Designing an antibody Fv against a HypC family chaperone

The target was a HypC/HybG/HupF family hydrogenase formation chaperone from Pseudomonadota.

Target sequence: MCLGVPMKIVSLHGERAFAEALGVRREIGLSLLPQPWPDPGDYVMVHVGYAIERVDATLAEESHTLWQAMEAGRDA

Starting Fv, with heavy chain (HC) and light chain (LC) each numbered sequentially: VH: QVQLVQSGAEVKKPGASVKVSCKASGYTDDIYFMHWVRQAPGQGLEWMGRIIVEYDRTKYAPRLQDRVTMTRDTSTSTVYMELSSLRSEDTAVYYCAREDLEHNLYWGQGTTVTVSS VL: DVVMTQSPLSLPVTLGQPASISCKSSQSVQFGDDTNYLNWFQQRPGQSPRRLIYEASNRDSGVPDRFSGSGSGTDFTLKISRVEAEDVGVYYCMQDLQAPLTFGQGTRLEIK

This is the structural model for those sequences.
Amino acid sequence: MCLGVPMKIVSLHGERAFAEALGVRREIGLSLLPQPWPDPGDYVMVHVGYAIERVDATLAEESHTLWQAMEAGRDA
Amino acid sequence: QVQLVQSGAEVKKPGASVKVSCKASGYTDDIYFMHWVRQAPGQGLEWMGRIIVEYDRTKYAPRLQDRVTMTRDTSTSTVYMELSSLRSEDTAVYYCAREDLEHNLYWGQGTTVTVSS
Amino acid sequence: DVVMTQSPLSLPVTLGQPASISCKSSQSVQFGDDTNYLNWFQQRPGQSPRRLIYEASNRDSGVPDRFSGSGSGTDFTLKISRVEAEDVGVYYCMQDLQAPLTFGQGTRLEIK
Repeated sequence: MCLGVPMKIVSLHGERAFAEALGVRREIGLSLLPQPWPDPGDYVMVHVGYAIERVDATLAEESHTLWQAMEAGRDA
Repeated sequence: QVQLVQSGAEVKKPGASVKVSCKASGYTDDIYFMHWVRQAPGQGLEWMGRIIVEYDRTKYAPRLQDRVTMTRDTSTSTVYMELSSLRSEDTAVYYCAREDLEHNLYWGQGTTVTVSS
Repeated sequence: DVVMTQSPLSLPVTLGQPASISCKSSQSVQFGDDTNYLNWFQQRPGQSPRRLIYEASNRDSGVPDRFSGSGSGTDFTLKISRVEAEDVGVYYCMQDLQAPLTFGQGTRLEIK
């Protein structure tokens, strides 16, 4: 579950896409987004299996880095 | 428990416009699609487009996109479909259908639009 | 546009017997090797359409288990194990992988 973590578009066709975040890949719907739809490599926020907004790649990568740092800190 | 009630039958002349309403009763706070589907007499179903009511965002069938407009009034839980430049081929029953993100689908009762000279 | 083709277009069936309706799409409605975006609708005389099946094989809420869907990619089937009088109507397949959403031409089921 990717609550609050942006997902990167891996591939898409029609109204659907595969997206991934932090090693988790899942199918999502694109229908809630405005056109033009994202390309592979773009980031989106997901709600109830649907992309709901696009996220700037820099902010998305920072979010992933912060999440990973938080996991590493838990070993302490 | 969602119920959709559409406006009454319309008779129009070619070249006019028609605006059909679809009012939802029951719970309406979720993100959902409102689709419009029409059916000419003795014919099958044709998807016309949809509006995402929360975002006021539309997608229209390419065949109709220069003539169809979908709008909403969230204060009355009502969605509208307007079709302009009517032709006899637009004679049909027009249905609204509400689809949420969890596979629930509800249909209106249909609105007959007759276009005749 | 994805063209949906149904067969047969007219299906007379003896009460209590099985019925089968075929739907073929002009291109795959399967996303990857995963979900098939194929729906089946029933329209009884004088009524609004009602969805029976979504994602090729999932029965919608309240749909009797005598209805089942199967298939993948471009070839799909709706089956009714024992036709009842209330099953009279027109059945449509529909794909929702790509806009515009498109329906088959319909199959009229009648009790003979």

All structures and outcomes here were computed by a structure prediction model, and none was tested experimentally.

The first mutant was HC I31->V/F33->Y, both in CDR-H1. I31 lay against target L32, and F33 against target S31, L32 and Y50. The pair was predicted to be strongly deleterious, and the starting design remained the incumbent. The mutant could not be placed reliably on the target. Trimming one hydrophobic side chain and adding a hydroxyl to the other may have disturbed the fit around target L32.

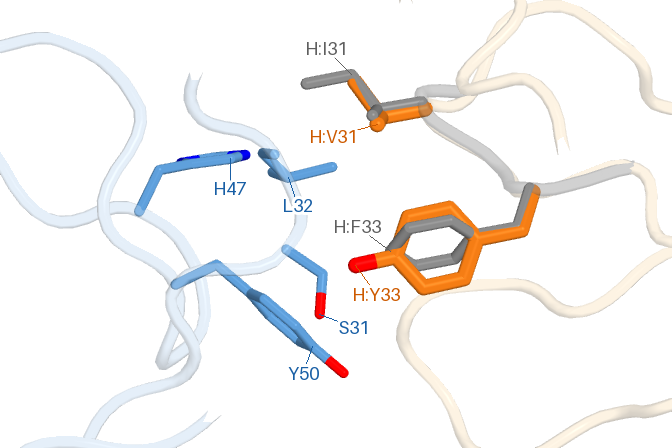
HC I31->V/F33->Y overlaid on the earlier pose near target S31, L32 and Y50, with old side chains gray, new ones orange and target residues blue. Only one of the repeated predictions is pictured each time, with dashes for its possible hydrogen bonds; only those that persist from model to model count as bonds in the text.

Next came HC D29->S/LC Q98->K. D29 had no lasting contact, while Q98, in CDR-L3, rested on target G14. The modelled interface deteriorated sharply. No dependable complex emerged, and the lysine was the likelier cause, since only that swap altered a contact residue.

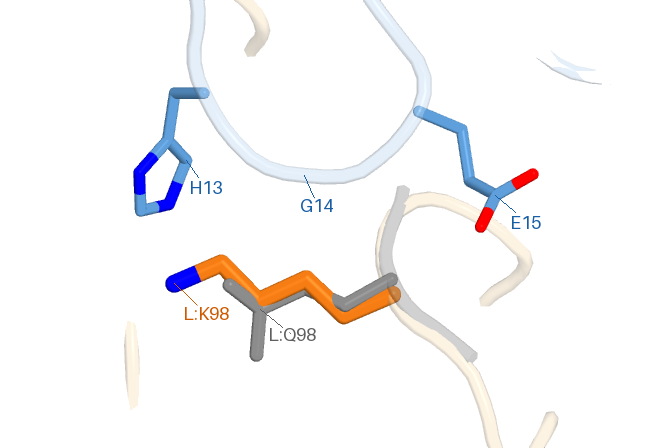
LC Q98->K overlaid on the earlier pose beside target H13, G14 and E15.

HC D29->E/LC L101->H changed two residues, in CDR-H1 and CDR-L3, that did not steadily touch the target. This was predicted to be beneficial, and the mutant became the incumbent. E29 still made no regular contact, but H101 hydrogen-bonded to target E15. The gain probably came from offering that carboxylate a donor, which leucine lacks, although the swaps were not separated.

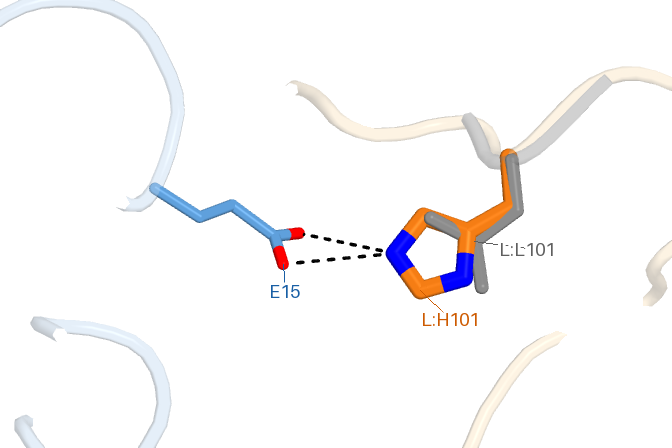
LC L101->H with target E15.

HC I31->Y/F33->A returned to the CDR-H1 pair that covered target L32, with F33 also reaching target S31 and Y50. The prediction was strongly deleterious. There was no credible pose to inspect, but alanine would have left a gap where the phenyl ring had been, and a tyrosine two residues away presumably could not fill it.

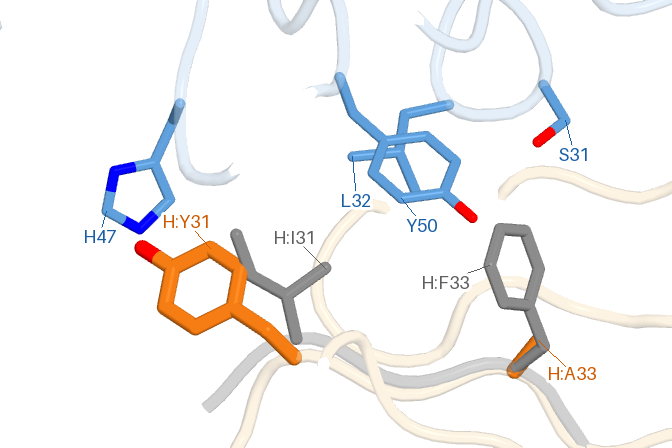
HC I31->Y/F33->A overlaid on the earlier pose with target S31, L32, H47 and Y50.

HC Y55->F removed only the hydroxyl from a CDR-H2 ring that leaned on target L32. The modelled interface deteriorated severely, and the placement of the Fv became uncertain. The contacts did not explain this, because the tyrosine had shown no hydrogen bond to the target. As a lone swap, it nevertheless implicated the hydroxyl.

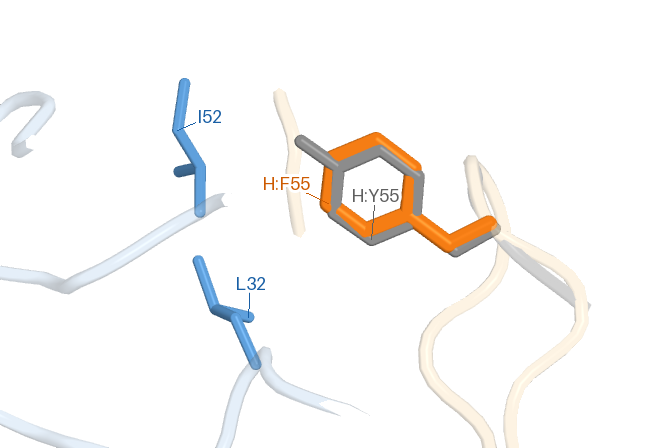
HC Y55->F near target L32 and I52.

HC I31->E/L101->Q made two aliphatic residues polar. Both had touched target L32, and L101, in CDR-H3, also met target V48 and Y50. Together the swaps were predicted to be highly deleterious. No trustworthy pose remained, plausibly because burying a carboxylate or an amide against this hydrophobic patch would strip away water with little compensation.

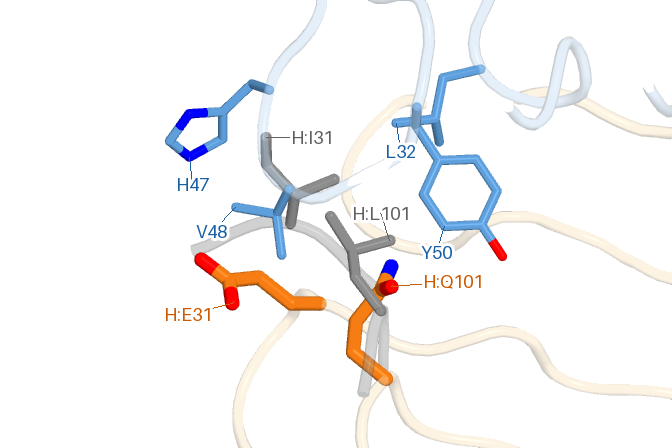
HC I31->E/L101->Q with target L32, H47, V48 and Y50.

HC L101->V/LC D34->N shortened the leucine on target L32, V48 and Y50, and neutralized a CDR-L1 aspartate close to the like charge of target E27. The result was a large deterioration of the modelled interface, with no settled binding mode. Relieving repulsion should have helped, so suspicion fell on the shorter, beta-branched valine, though the asparagine could not be cleared.

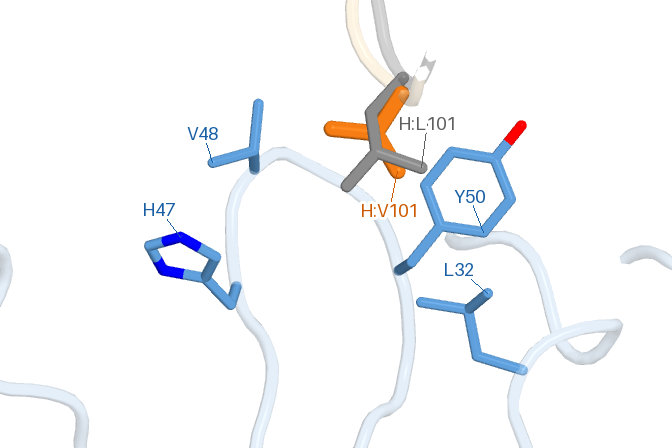
HC L101->V with target L32, H47, V48 and Y50.

In HC R57->V/LC D33->E, the outgoing CDR-H2 arginine had hydrogen-bonded to the backbone of target L32 and lain along target L33 and P34. LC D33 had no stable contact. The modelled interface improved, and both swaps passed into the incumbent. V57 gave up the hydrogen bond and sat against target P34, while E33 stayed off the target. A compact hydrophobic residue may have suited the proline ring better than a long, flexible, charged one, but a contribution from E33 remained possible.

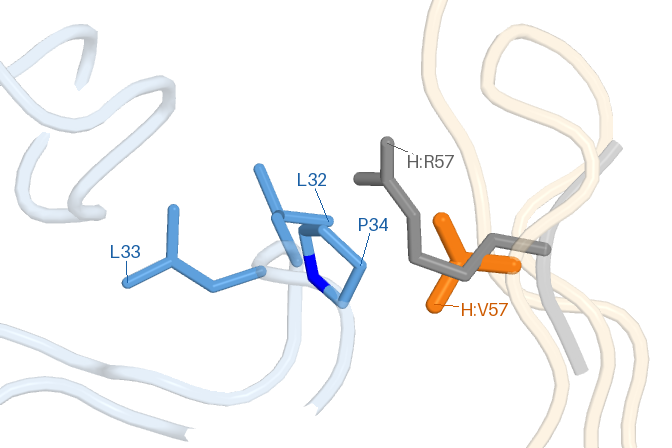
HC R57->V beside target L32, L33 and P34.

HC I31->Q/LC Y37->H followed. I31 touched target L32, while Y37, in CDR-L1, lay against target R16 and hydrogen-bonded to both it and target E27. This mutant was predicted to be severely deleterious and could not be docked with confidence. Histidine was perhaps too short to bridge the two charged residues, and glutamine may also have been a poor neighbor for the leucine.

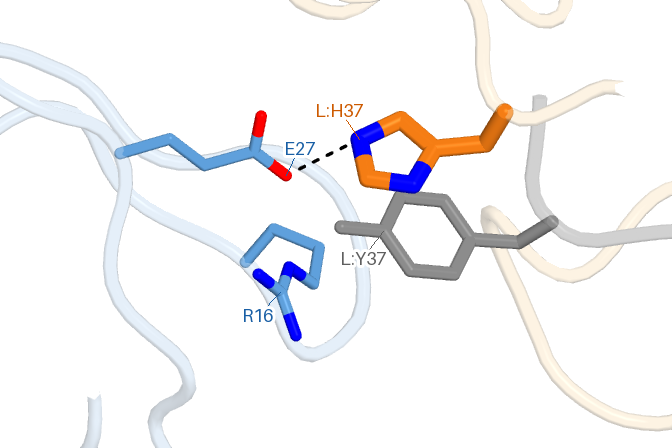
LC Y37->H with target R16 and E27.

LC G32->Y/T35->V altered a CDR-L1 glycine that grazed target F18 and a threonine that hydrogen-bonded to target E27. The modelled interface deteriorated. Y32 did rest on target F18 and bond to target S11, and the LC A99 backbone gained a hydrogen bond to target E15. However, V35 scarcely reached target E27, which now had the like charge of LC D34 nearby. Poorer surroundings for that glutamate apparently outweighed the added contacts.

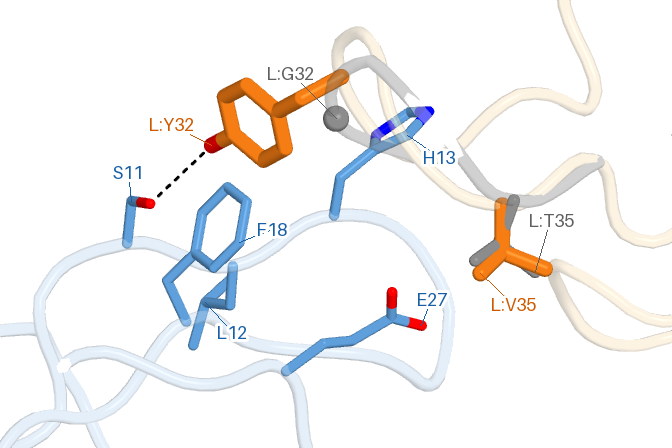
LC G32->Y/T35->V with target S11, F18 and E27.

LC F31->K replaced a CDR-L1 ring that spread across target L12, H13, R16, A17, F18 and E27. On its own, the swap was predicted to be strongly deleterious. No reliable complex was left. Lysine could in principle have paired with target E27, but it probably lacked the hydrophobic bulk for this site and brought a positive charge close to target R16.

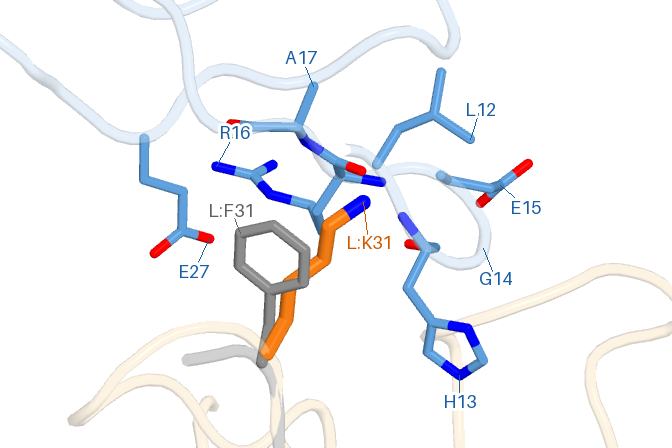
LC F31->K overlaid on the earlier pose among target L12, H13, R16, A17 and E27.

HC I52->V took one carbon from a CDR-H2 residue in contact with target L32. The modelled interface improved, making this the incumbent. V52 kept the same partner, so the contacts offered no explanation. Possibly the smaller side chain eased crowding among the HC residues around that leucine.

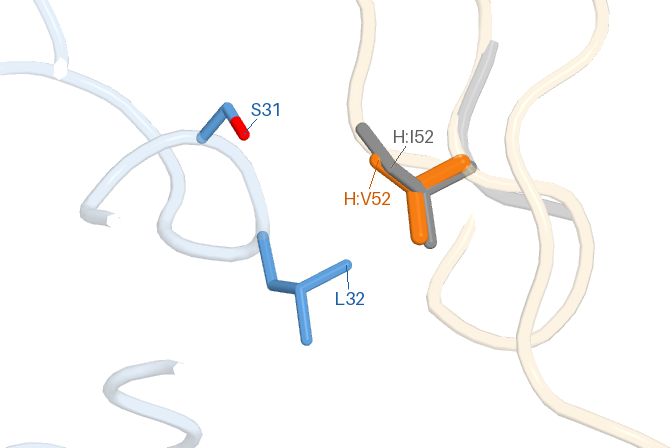
HC I52->V beside target S31 and L32.

HC M34->I/LC H101->Y combined a CDR-H1 position that had no persistent contact with the histidine bonded to target E15. The pair was predicted to be neutral and was not kept. Y101 preserved the hydrogen bond and also lay against the glutamate, suggesting that a donor mattered more here than the particular ring carrying it.

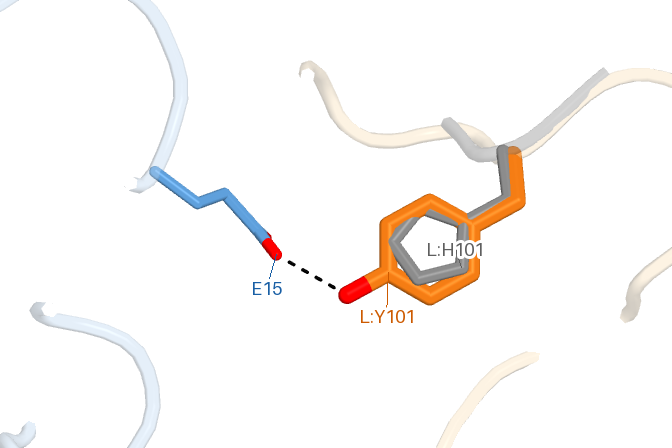
LC H101->Y with target E15.

HC L101->Y/LC G32->N enlarged both the leucine on target L32, V48 and Y50 and the glycine at the edge of target F18. The predicted effect was deleterious. Y101 held target V48 and Y50 but lost L32, while N32 met target F18 and hydrogen-bonded to target E27. Like the glutamine and valine mutants, this suggested that leucine's shape suited the patch, although filling the glycine position could also have strained CDR-L1.

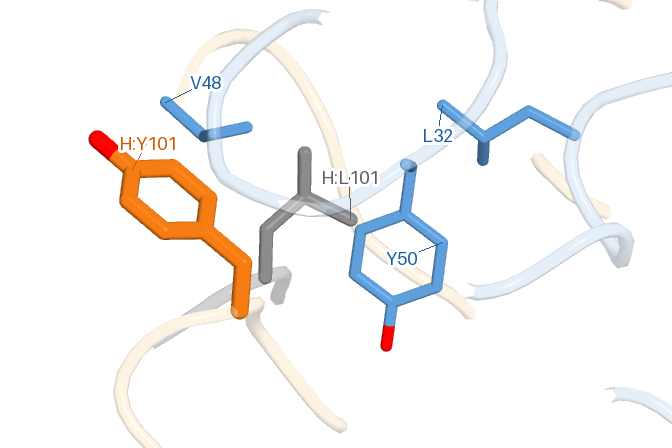
HC L101->Y with target L32, V48 and Y50.

HC I31->L/LC F31->L put leucines in place of the isoleucine on target L32 and the ring on target H13, R16, A17, F18 and E27. The modelled interface held about level, and the incumbent stayed. HC L31 only brushed target L32 and I52, and LC L31 kept all the ring's partners except A17. Elsewhere, HC Y55 gained a hydrogen bond to the backbone of target I52, and LC L97 lost touch with target H13. Given the earlier lysine result, LC position 31 seemed to need hydrophobic bulk more than aromaticity.

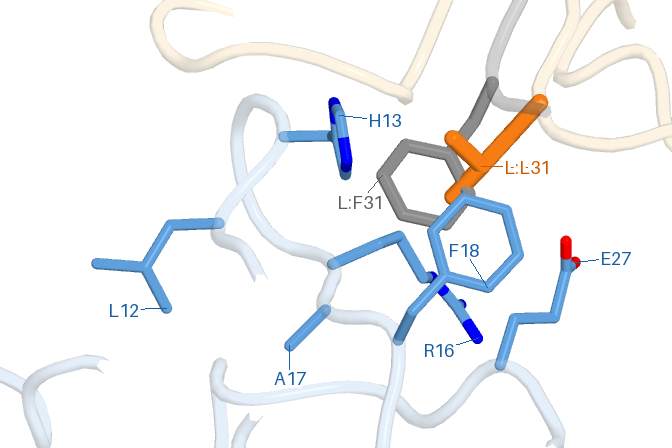
LC F31->L among target H13, R16, A17, F18 and E27.

HC D30->T/D56->G removed acids from CDR-H1 and CDR-H2, neither in regular contact with the target. The prediction was neutral, and the swaps were dropped. The replacements made no steady contacts either, which probably explained the indifference.

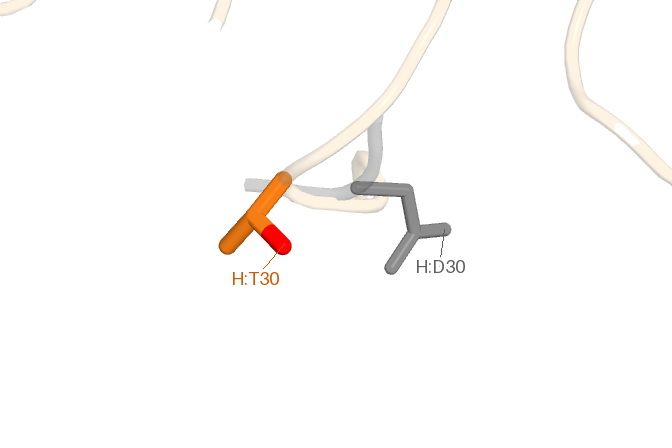
HC D30->T, with no target residue close enough to draw.

HC E29->S/L105->I changed residues in CDR-H1 and CDR-H3 that had no consistent target partner. The modelled interface was essentially unchanged, and the incumbent stood. Neither new residue engaged the target. Tolerance of serine here strengthened the suspicion that LC Q98->K had caused the damage in the second mutant.

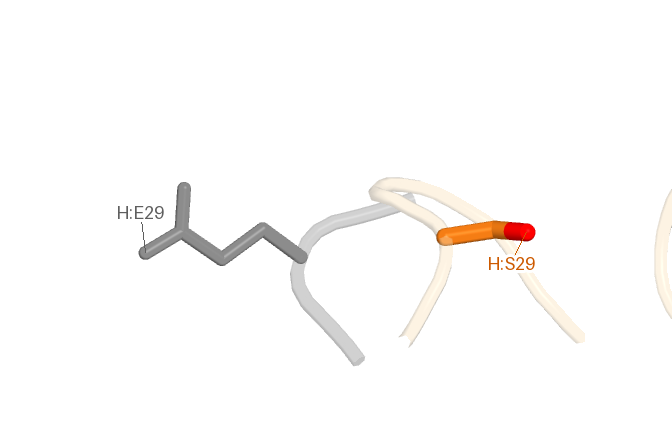
HC E29->S, with the old binder overlaid on the new pose and no target residue close enough to draw.

The best design thus carried HC D29->E/I52->V/R57->V and LC D33->E/L101->H. Its modelled interface was greatly improved over the start, though predicted with only moderate confidence.

Final design: VH: QVQLVQSGAEVKKPGASVKVSCKASGYTEDIYFMHWVRQAPGQGLEWMGRIVVEYDVTKYAPRLQDRVTMTRDTSTSTVYMELSSLRSEDTAVYYCAREDLEHNLYWGQGTTVTVSS VL: DVVMTQSPLSLPVTLGQPASISCKSSQSVQFGEDTNYLNWFQQRPGQSPRRLIYEASNRDSGVPDRFSGSGSGTDFTLKISRVEAEDVGVYYCMQDLQAPHTFGQGTRLEIK

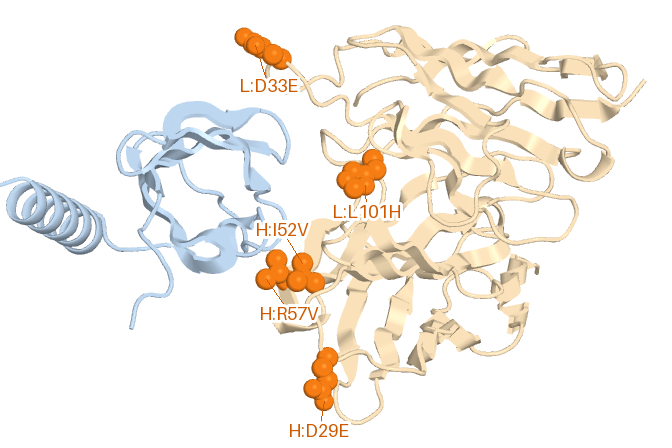
The final complex, with the target pale blue, the binder pale orange and side chains that differ from the start as orange spheres.

Against this target, the predictions favored a closely fitted hydrophobic HC surface over target L32, V48 and Y50, built from aliphatic I31, V52 and L101 and aromatic F33 and Y55. Beside it, a compact HC V57 covered target L33 and P34. Polar contacts completed that side, with HC R50 salt-bridged to target E15 and HC K59 hydrogen-bonded to target Q35.

On the LC, they favored phenylalanine or leucine at 31 against target H13, R16 and F18, and hydrogen-bond donors for the target's acids: T35 and Y37 for E27, and histidine or tyrosine at 101 for E15. LC Y37 also held target R16, and LC L97 paired backbone to backbone with target E15.

The clearest things to avoid were losing the HC Y55 hydroxyl and placing lysine at LC 31. Paired swaps argued less directly against polar residues at HC 31, lysine at LC 98, and replacing HC F33 or L101 or LC G32, T35 or Y37. Extra contacts around target F18 did not pay off in mutants that also gave up an existing interaction.